# Designing a nanobody against an anti-sigma factor antagonist

The target is an anti-sigma factor antagonist: MAETEGAAVPERLLITRTTTGDGVSLVVLAGEVDLDGSGRLREVLLASVESAPGTVVDFGEVGFLDSSGINVLISAHRAAESRGVWFRLAAPRDAVERVLRLVGVDALIPCYPSVERALTA

The starting nanobody, numbered sequentially along its chain, is: QVQLVESVGGLVQPGDSLRLSCAASGPTSGVDAIAWFRQVPGKEREFVSHIFDAGFTVYADSVEGRFTISRDSAKRTVYLQMNTLAPEDTAAYYCAALRFGGINIRAPEEYDSWGQGTLVTVSS

Predicted structure:
């Protein structure tokens, strides 16, 4: 018995991209950032870096982040540096903040306690 | 399921340098990071260094500034350049691949593929 391609599969990561009045890309994440969602996240973040003077990634509704997601963030950061645009993280909750600190990525990528702070830094 | 093979280690004098390599073969899709650990007989494996697929590197305090981890994606190989070696660096060195979904890069329990190990001896 094979599963059909027509069955809906709930997304574990929701990604919403909007643009501020200043042209900054705001990427809002909800759910879990892991291998399942990392490919889509990578595409969105690289597109944001390519098209905007700055990108903010809002982690306010993210409950989980693993090494796959970390690699995506590092890749987007390096792409932003290469283009001379900025890339910032915002509003990580306790679990995500601890992972970022444990790995040391919070020293590599600027991280702010709120989206407002990330936008006005 | 990824297979890891370390280069031959060696016997060196204090202050010398040595470069180890770790060649990866088999299924490397989804391998987010490769690390080096070392082990002195009778002790637990000790974290040495880690490199994420995207290039970010992490070092144990005891080796930072002396050791450098790097990778060559075309050769599927990770290197550990060890400079200013001292007798306390004597150990069996292992490369390892982070398990799917791993987070704590310093904990050997997070790694599910290991090389056979290679001995580095720094004379005292």
């Amino acid at each position: 018995m094979a599963e059909t391609e027509g069955a809906a599969v709930p997304e574990r990561l929701l990604i919403t991209r909007t643009t501020t009045g200043d042209g900054v890309s705001l990427v809002v994440l909800a759910g879990e950032v892991d291998l399942d969602g990392s490919g889509r996240l990578r595409e969105v973040l690289l597109a944001s870096v390519e098209s905007a003077p700055g990108t903010v990634v809002d982690f306010g509704e993210v409950g989980f982040l693993d090494s796959s997601g970390i690699n995506v963030l590092i890749s987007a950061h390096r792409a932003a540096e290469s283009r001379g645009v900025w890339f910032r993280l915002a509003a990580p909750r306790d679990a995500v903040e601890r992972v970022l600190r444990l790995v040391g990525v919070d020293a590599l990528i600027p991280c702010y306690p709120s989206v407002e702070r990330a936008l006005t830094a | 399921q990824v297979q890891l093979v370390e280069s031959v280690g060696g016997l060196v004098q204090p202050g010398d340098s040595l470069r180890l390599s770790c060649a990866a073969s088999g299924p490397t899709s989804g391998v987010d990071a490769i690390a080096w650990f070392r082990q002195v007989p009778g002790k637990e494996r000790e974290f040495v260094s880690h490199i994420f697929d995207a290039g970010f590197t992490v070092y144990a305090d005891s080796v930072e500034g002396r050791f450098t981890i790097s990778r060559d994606s075309a050769k599927r190989t990770v290197y550990l350049q060890m400079n200013t070696l001292a007798p306390e660096d004597t150990a069996a060195y292992y490369c390892a691949a982070l398990r799917f979904g791993g987070i704590n890069i310093r904990a050997p329990e997070e790694y599910d593929s290991w090389g056979q190990g290679t001995l580095v001896t720094v004379s005292s």

Every structure and every change in binding described here comes from prediction, and none from measurement.

## CDR2 and the target's Asn71–Arg78 helix

What does Ala54Leu do in the binder's CDR2? Computed binding goes down sharply. Alanine rests against the target's helical Asn71 and Ile74 while its backbone hydrogen-bonds to Asn71 and Arg78. With leucine, the binder cannot be placed reliably, which suggests that the backbone lies too close to the helix for a large side chain.

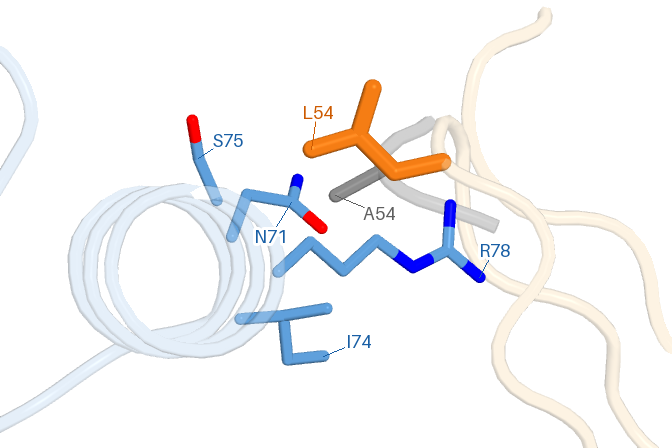
Ala54Leu beside target Asn71, Ile74, Ser75 and Arg78, with the old side chain gray, the new one orange and target residues blue. Each close-up shows one of several predicted models, with close polar atoms joined by dashes; a bond that most other predictions lack is treated as absent in the text.

How does the smaller Ala54Thr compare with the incumbent, the best design so far? Computed binding again falls a long way, and no dependable complex emerges. Threonine branches right beside the backbone, so even this modest growth may crowd the helix.

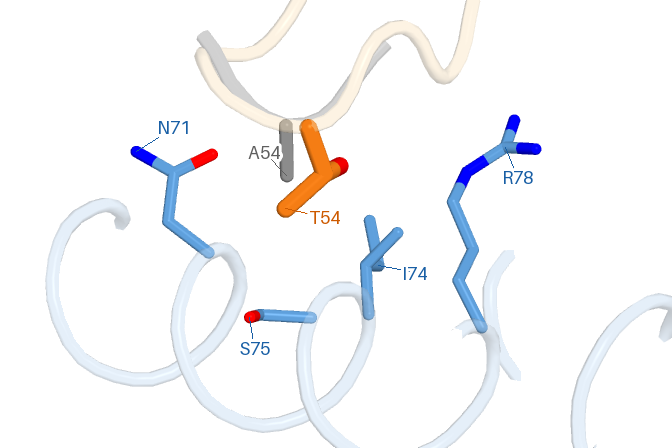
Ala54Thr with target Asn71, Ile74, Ser75 and Arg78.

What about Gly55Arg, next door? This variant sends computed binding far down. Glycine only grazes the target's Arg78, and with arginine the binder's position becomes uncertain. Like charges may repel, or the turn may need glycine's small size and backbone freedom.

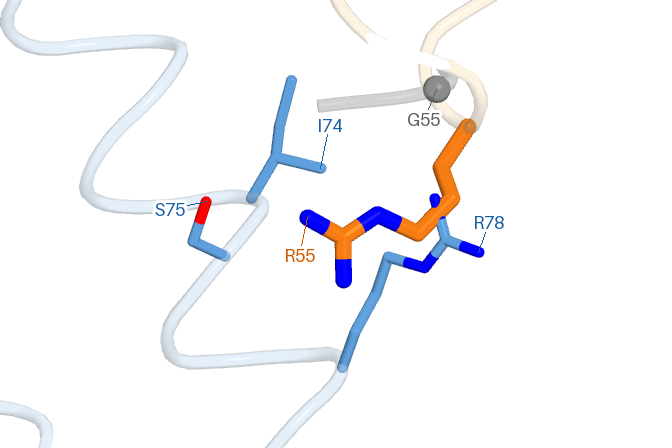
Gly55Arg laid onto the earlier design's pose, with target Ile74, Ser75 and Arg78.

## CDR3 and the surrounding loops

What happens with Phe100Tyr in CDR3? Computed binding goes up, and this variant becomes the incumbent. Both rings lie against Leu35, in a target helix. Tyrosine keeps that hydrophobic contact and adds a hydroxyl that might suit a partly exposed site, although no new interaction accounts for the gain.

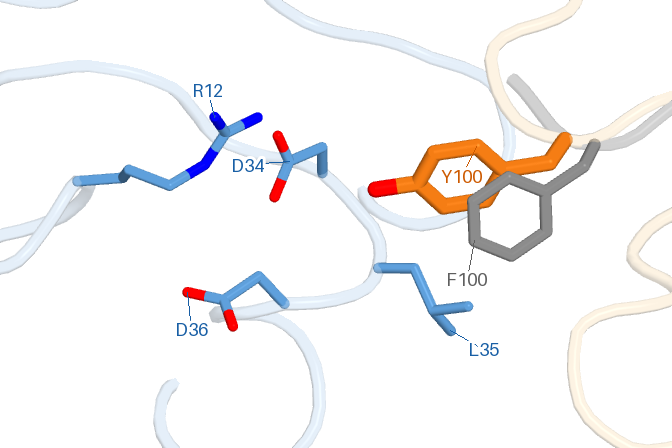
Phe100Tyr with target Arg12, Asp34, Leu35 and Asp36.

Does Thr57Ala in CDR2 make a difference? Computed binding holds about level, so the incumbent stays. Neither residue keeps steady contact with the target, and threonine's hydroxyl seems dispensable.

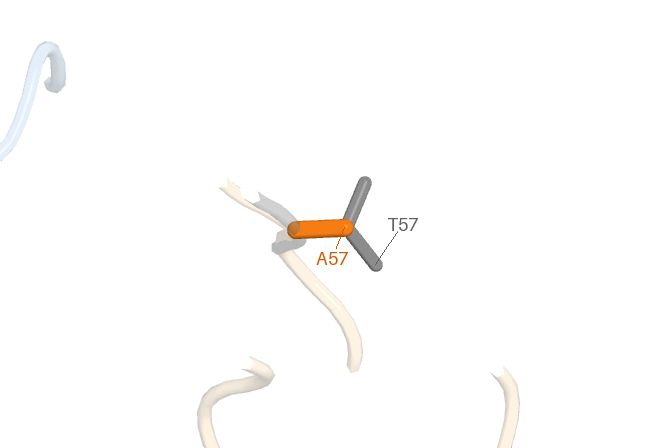
Thr57Ala, with no target residue near enough to be drawn.

How do Gly55Trp/Ile103Leu fare together? Down goes computed binding, by a wide margin. In the incumbent, Gly55 brushes the target's Arg78, and CDR3's Ile103 nestles against its Phe64, Asp66 and Val99. The variant yields no trustworthy arrangement. Bulky tryptophan is a natural suspect after the arginine result, but the mutations cannot be separated.

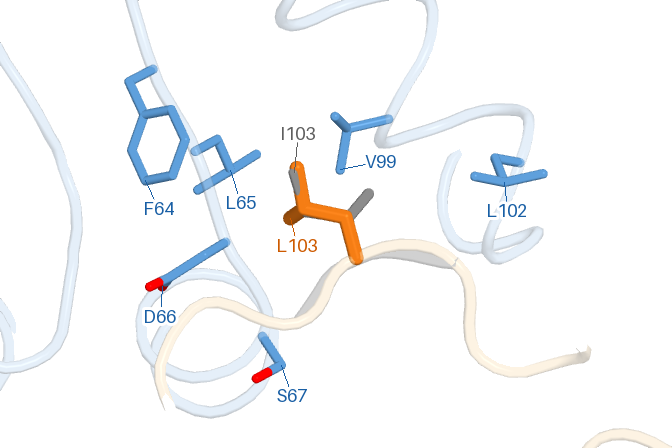
Ile103Leu in the Gly55Trp/Ile103Leu variant, laid onto the earlier design's pose, with target Phe64, Leu65, Asp66, Ser67, Val99 and Leu102.

What follows from Gly101Thr in CDR3? Computed binding drops steeply. Glycine skims the target's loop residue Asp66, and threonine makes only faint contact with Asp66 and Ser67. Meanwhile, the binder's Asp32 loses a hydrogen bond to target Ser68, so a side chain at 101 may disturb the neighboring polar network.

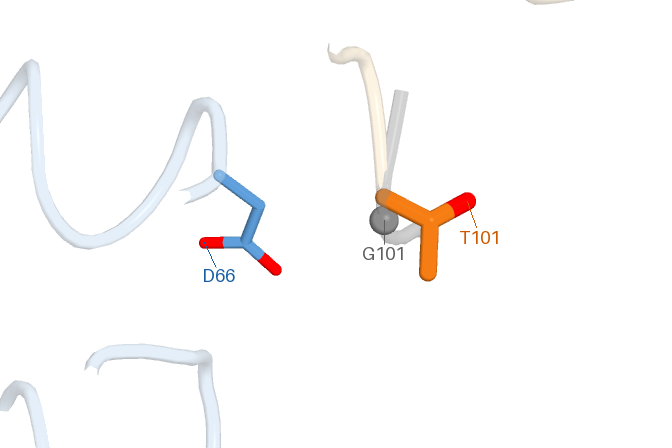
Gly101Thr beside target Asp66.

And Gly30Asp, in CDR1? Computed binding rises, and the mutation joins Tyr100 in the incumbent. Neither glycine nor aspartate touches the target consistently, so contacts do not explain the result. Aspartate might restrain a flexible loop, but that is conjecture.

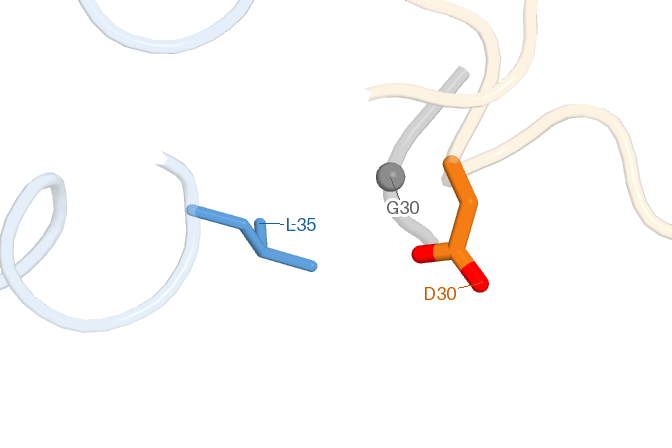
Gly30Asp with target Leu35.

Where does Arg106Leu in CDR3 lead? Computed binding is essentially unchanged, and arginine is kept. Arginine just reaches the target's helical Leu102, whereas leucine settles against it. The two leucines are chemically well matched, yet a closer contact need not bring a predicted gain.

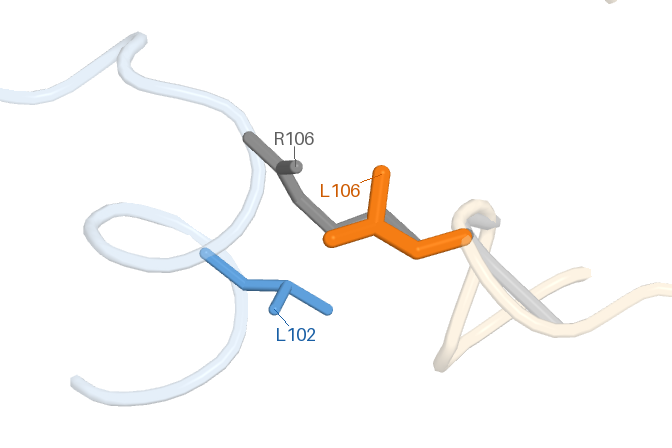
Arg106Leu beside target Leu102.

## Around the target's Ser67–Arg78 helix

What comes of Asp53Ser/Ile103Pro, in CDR2 and CDR3? The result is a large fall in computed binding. Ser53 retains the backbone hydrogen bond to target Asn71 and adds one from its side chain. Pro103 touches target Phe64 and Val99, where isoleucine in this incumbent leans on Phe64 alone. However, the binder's Gly102 loses its backbone hydrogen bonds to target Ser67. Proline's rigid ring could reshape that stretch, though neither mutation is tested alone.

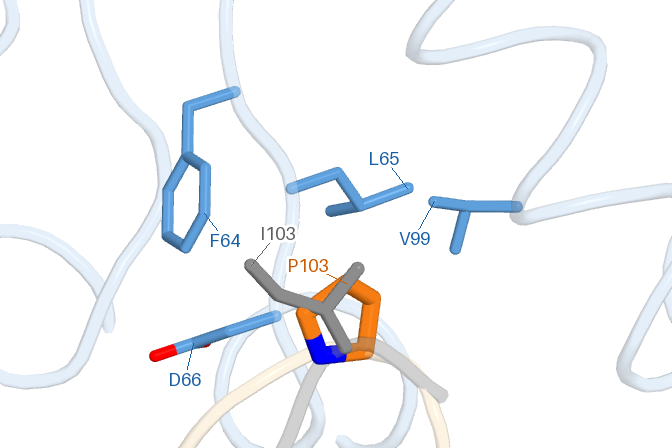
Ile103Pro in the Asp53Ser/Ile103Pro variant, with target Phe64, Leu65, Asp66 and Val99.

Is the answer different for Asp53Thr/Gly101Ser? Computed binding goes far down here too. Thr53 keeps the backbone bond to target Asn71 and adds a side-chain bond, while Ser101, like glycine, only brushes target Asp66, Ser67 and Ser68. These contacts leave the drop unexplained. Losing the aspartate, losing the flexible glycine, or both could be responsible.

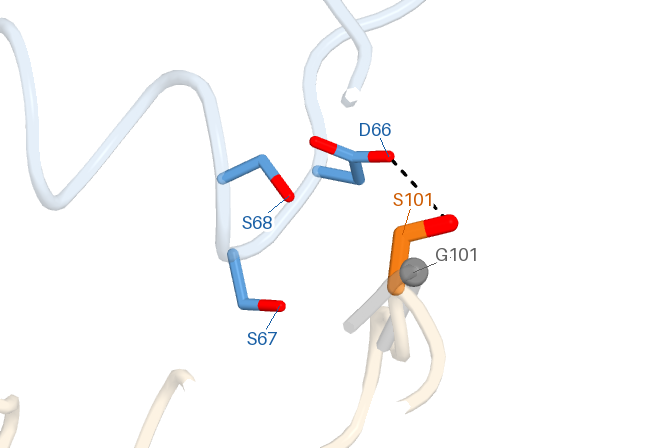
Gly101Ser in the Asp53Thr/Gly101Ser variant, with target Asp66, Ser67 and Ser68.

What does Gly55Leu bring? It takes computed binding down heavily. Glycine's light touch on target Arg78 gives way to a complex that cannot be modelled with confidence. Leucine is uncharged, so repulsion cannot be the common cause at this position. Limited room or a need for glycine's backbone angles fits arginine, tryptophan and leucine alike.

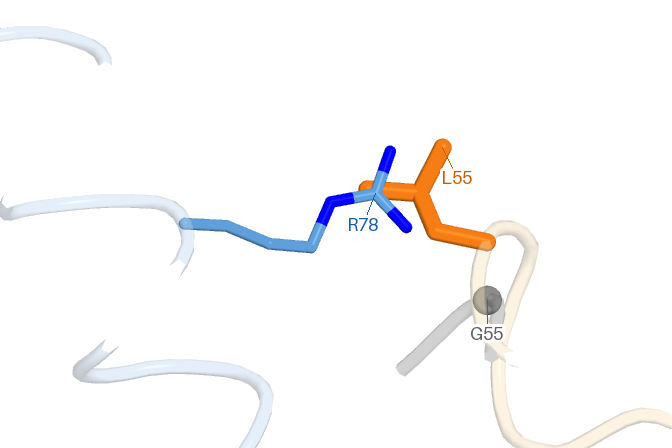
Gly55Leu laid onto the earlier design's pose, beside target Arg78.

How does the design respond to Asp32Ala in CDR1? Computed binding plunges. Aspartate sits against the target's Ser67 and Ser68, hydrogen-bonding to both side chains and to the Ser68 backbone. Alanine preserves only its own backbone bond to target Asn71. The binder's Phe52 also loses touch with Ser67, although its Ile103 gains contact with Asp66. A carboxylate suits the hydroxyls and exposed backbone amides at the start of a helix, which probably explains the cost of removing it.

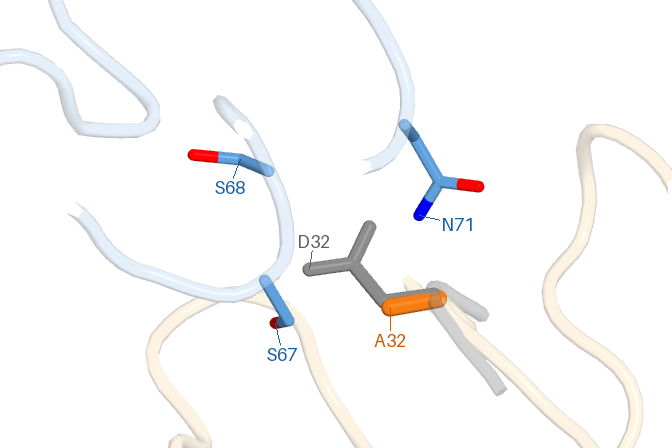
Asp32Ala with target Ser67, Ser68 and Asn71.

## The target's hydrophobic surfaces

What is the effect of Tyr100Met? Computed binding goes down, though less drastically. Tyrosine lies against target Leu35, but methionine finds no lasting contact, and the binder's Asn104 also comes away from target Leu102. Since phenylalanine and tyrosine both reach Leu35, a rigid ring seems to serve better than a flexible hydrophobic chain.

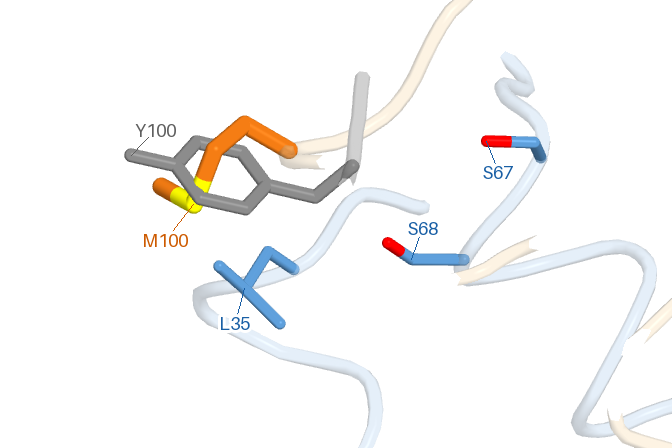
Tyr100Met with target Leu35, Ser67 and Ser68.

What should we expect from Phe56Tyr/Arg106Glu? Computed binding sinks far below the incumbent's, and the binder has no reliable placement. CDR2's Phe56 had covered the target's Ile74, Val103, Gly104, Val105 and Leu108, while Arg106 had grazed its Leu102. A hydroxyl could be costly in that greasy patch, but the charge reversal at 106 may also matter, and leucine's neutral result there does not clear glutamate.

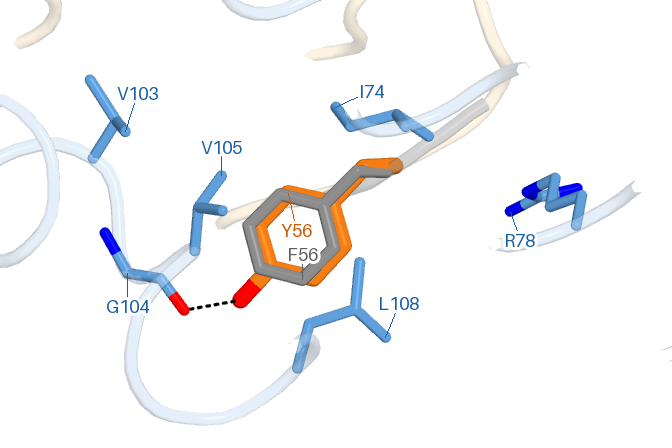
Phe56Tyr in the Phe56Tyr/Arg106Glu variant, with target Ile74, Arg78, Val103, Gly104, Val105 and Leu108.

What do Thr57Ala/Val58Lys do in CDR2? Computed binding climbs, and both mutations enter the incumbent. Position 57 still has no steady partner. Valine only just reached target Val103, whereas lysine lies along Val103 and the loop residue Gly104, and the binder's Ile103 regains contact with target Asp66. Thr57Ala alone made little difference in an earlier incumbent, so lysine is the likelier cause. Its long hydrocarbon stem can cover nonpolar surface while its charged tip stays in water.

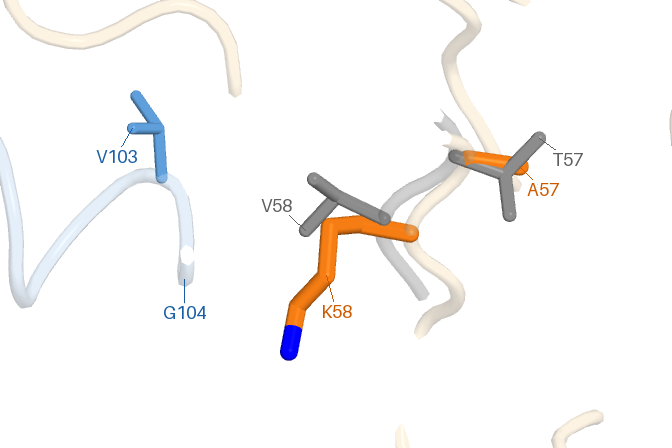
Thr57Ala/Val58Lys with target Val103 and Gly104.

## The interface as a whole

The best design carries Gly30Asp/Thr57Ala/Val58Lys/Phe100Tyr. Its computed binding is far above that of the starting nanobody, and its interface is predicted with confidence.

Its sequence is: QVQLVESVGGLVQPGDSLRLSCAASGPTSDVDAIAWFRQVPGKEREFVSHIFDAGFAKYADSVEGRFTISRDSAKRTVYLQMNTLAPEDTAAYYCAALRYGGINIRAPEEYDSWGQGTLVTVSS

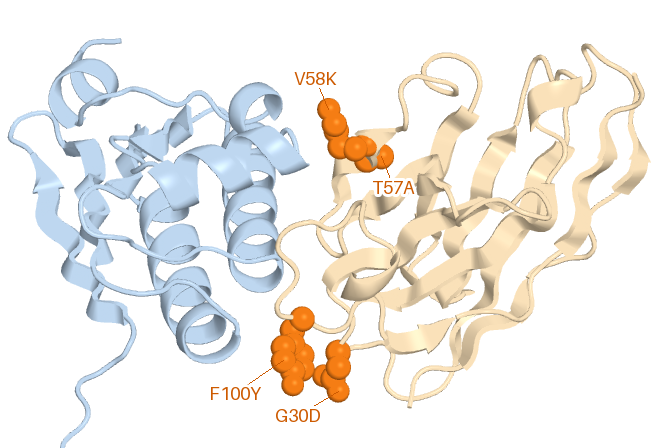
The whole final complex, with the target pale blue, the binder pale orange and side chains that differ from the start as orange spheres.

At the target's Ser67, Ser68 and Asn71, the predictions favor a close hydrogen-bond network. It comes from the carboxylate of the binder's Asp32 and the backbones of its Asp53, Ala54, Gly101 and Gly102. They also favor staying small nearby, with alanine at 54 and glycine at 55 and 101.

On the target's nonpolar surfaces, the modelled interface relies on rings and hydrocarbon chains. The binder's Phe52 and Phe56 cover the patch around target Ile70, Ile74, Val103, Val105 and Leu108, and its Ile103 meets target Phe64, though none of these binder residues is varied alone. The predictions prefer an aromatic at 100, especially tyrosine, against target Leu35, and probably lysine's reach at 58. They also favor Asp30, for reasons the contacts do not show.

The predictions argue against added bulk at 54, 55 or 101, stripping the carboxylate from 32, and trading the ring at 100 for methionine. Replacing Asp53 or Ile103, or introducing Tyr56 or Glu106, deserves caution, although the evidence comes only from paired mutations.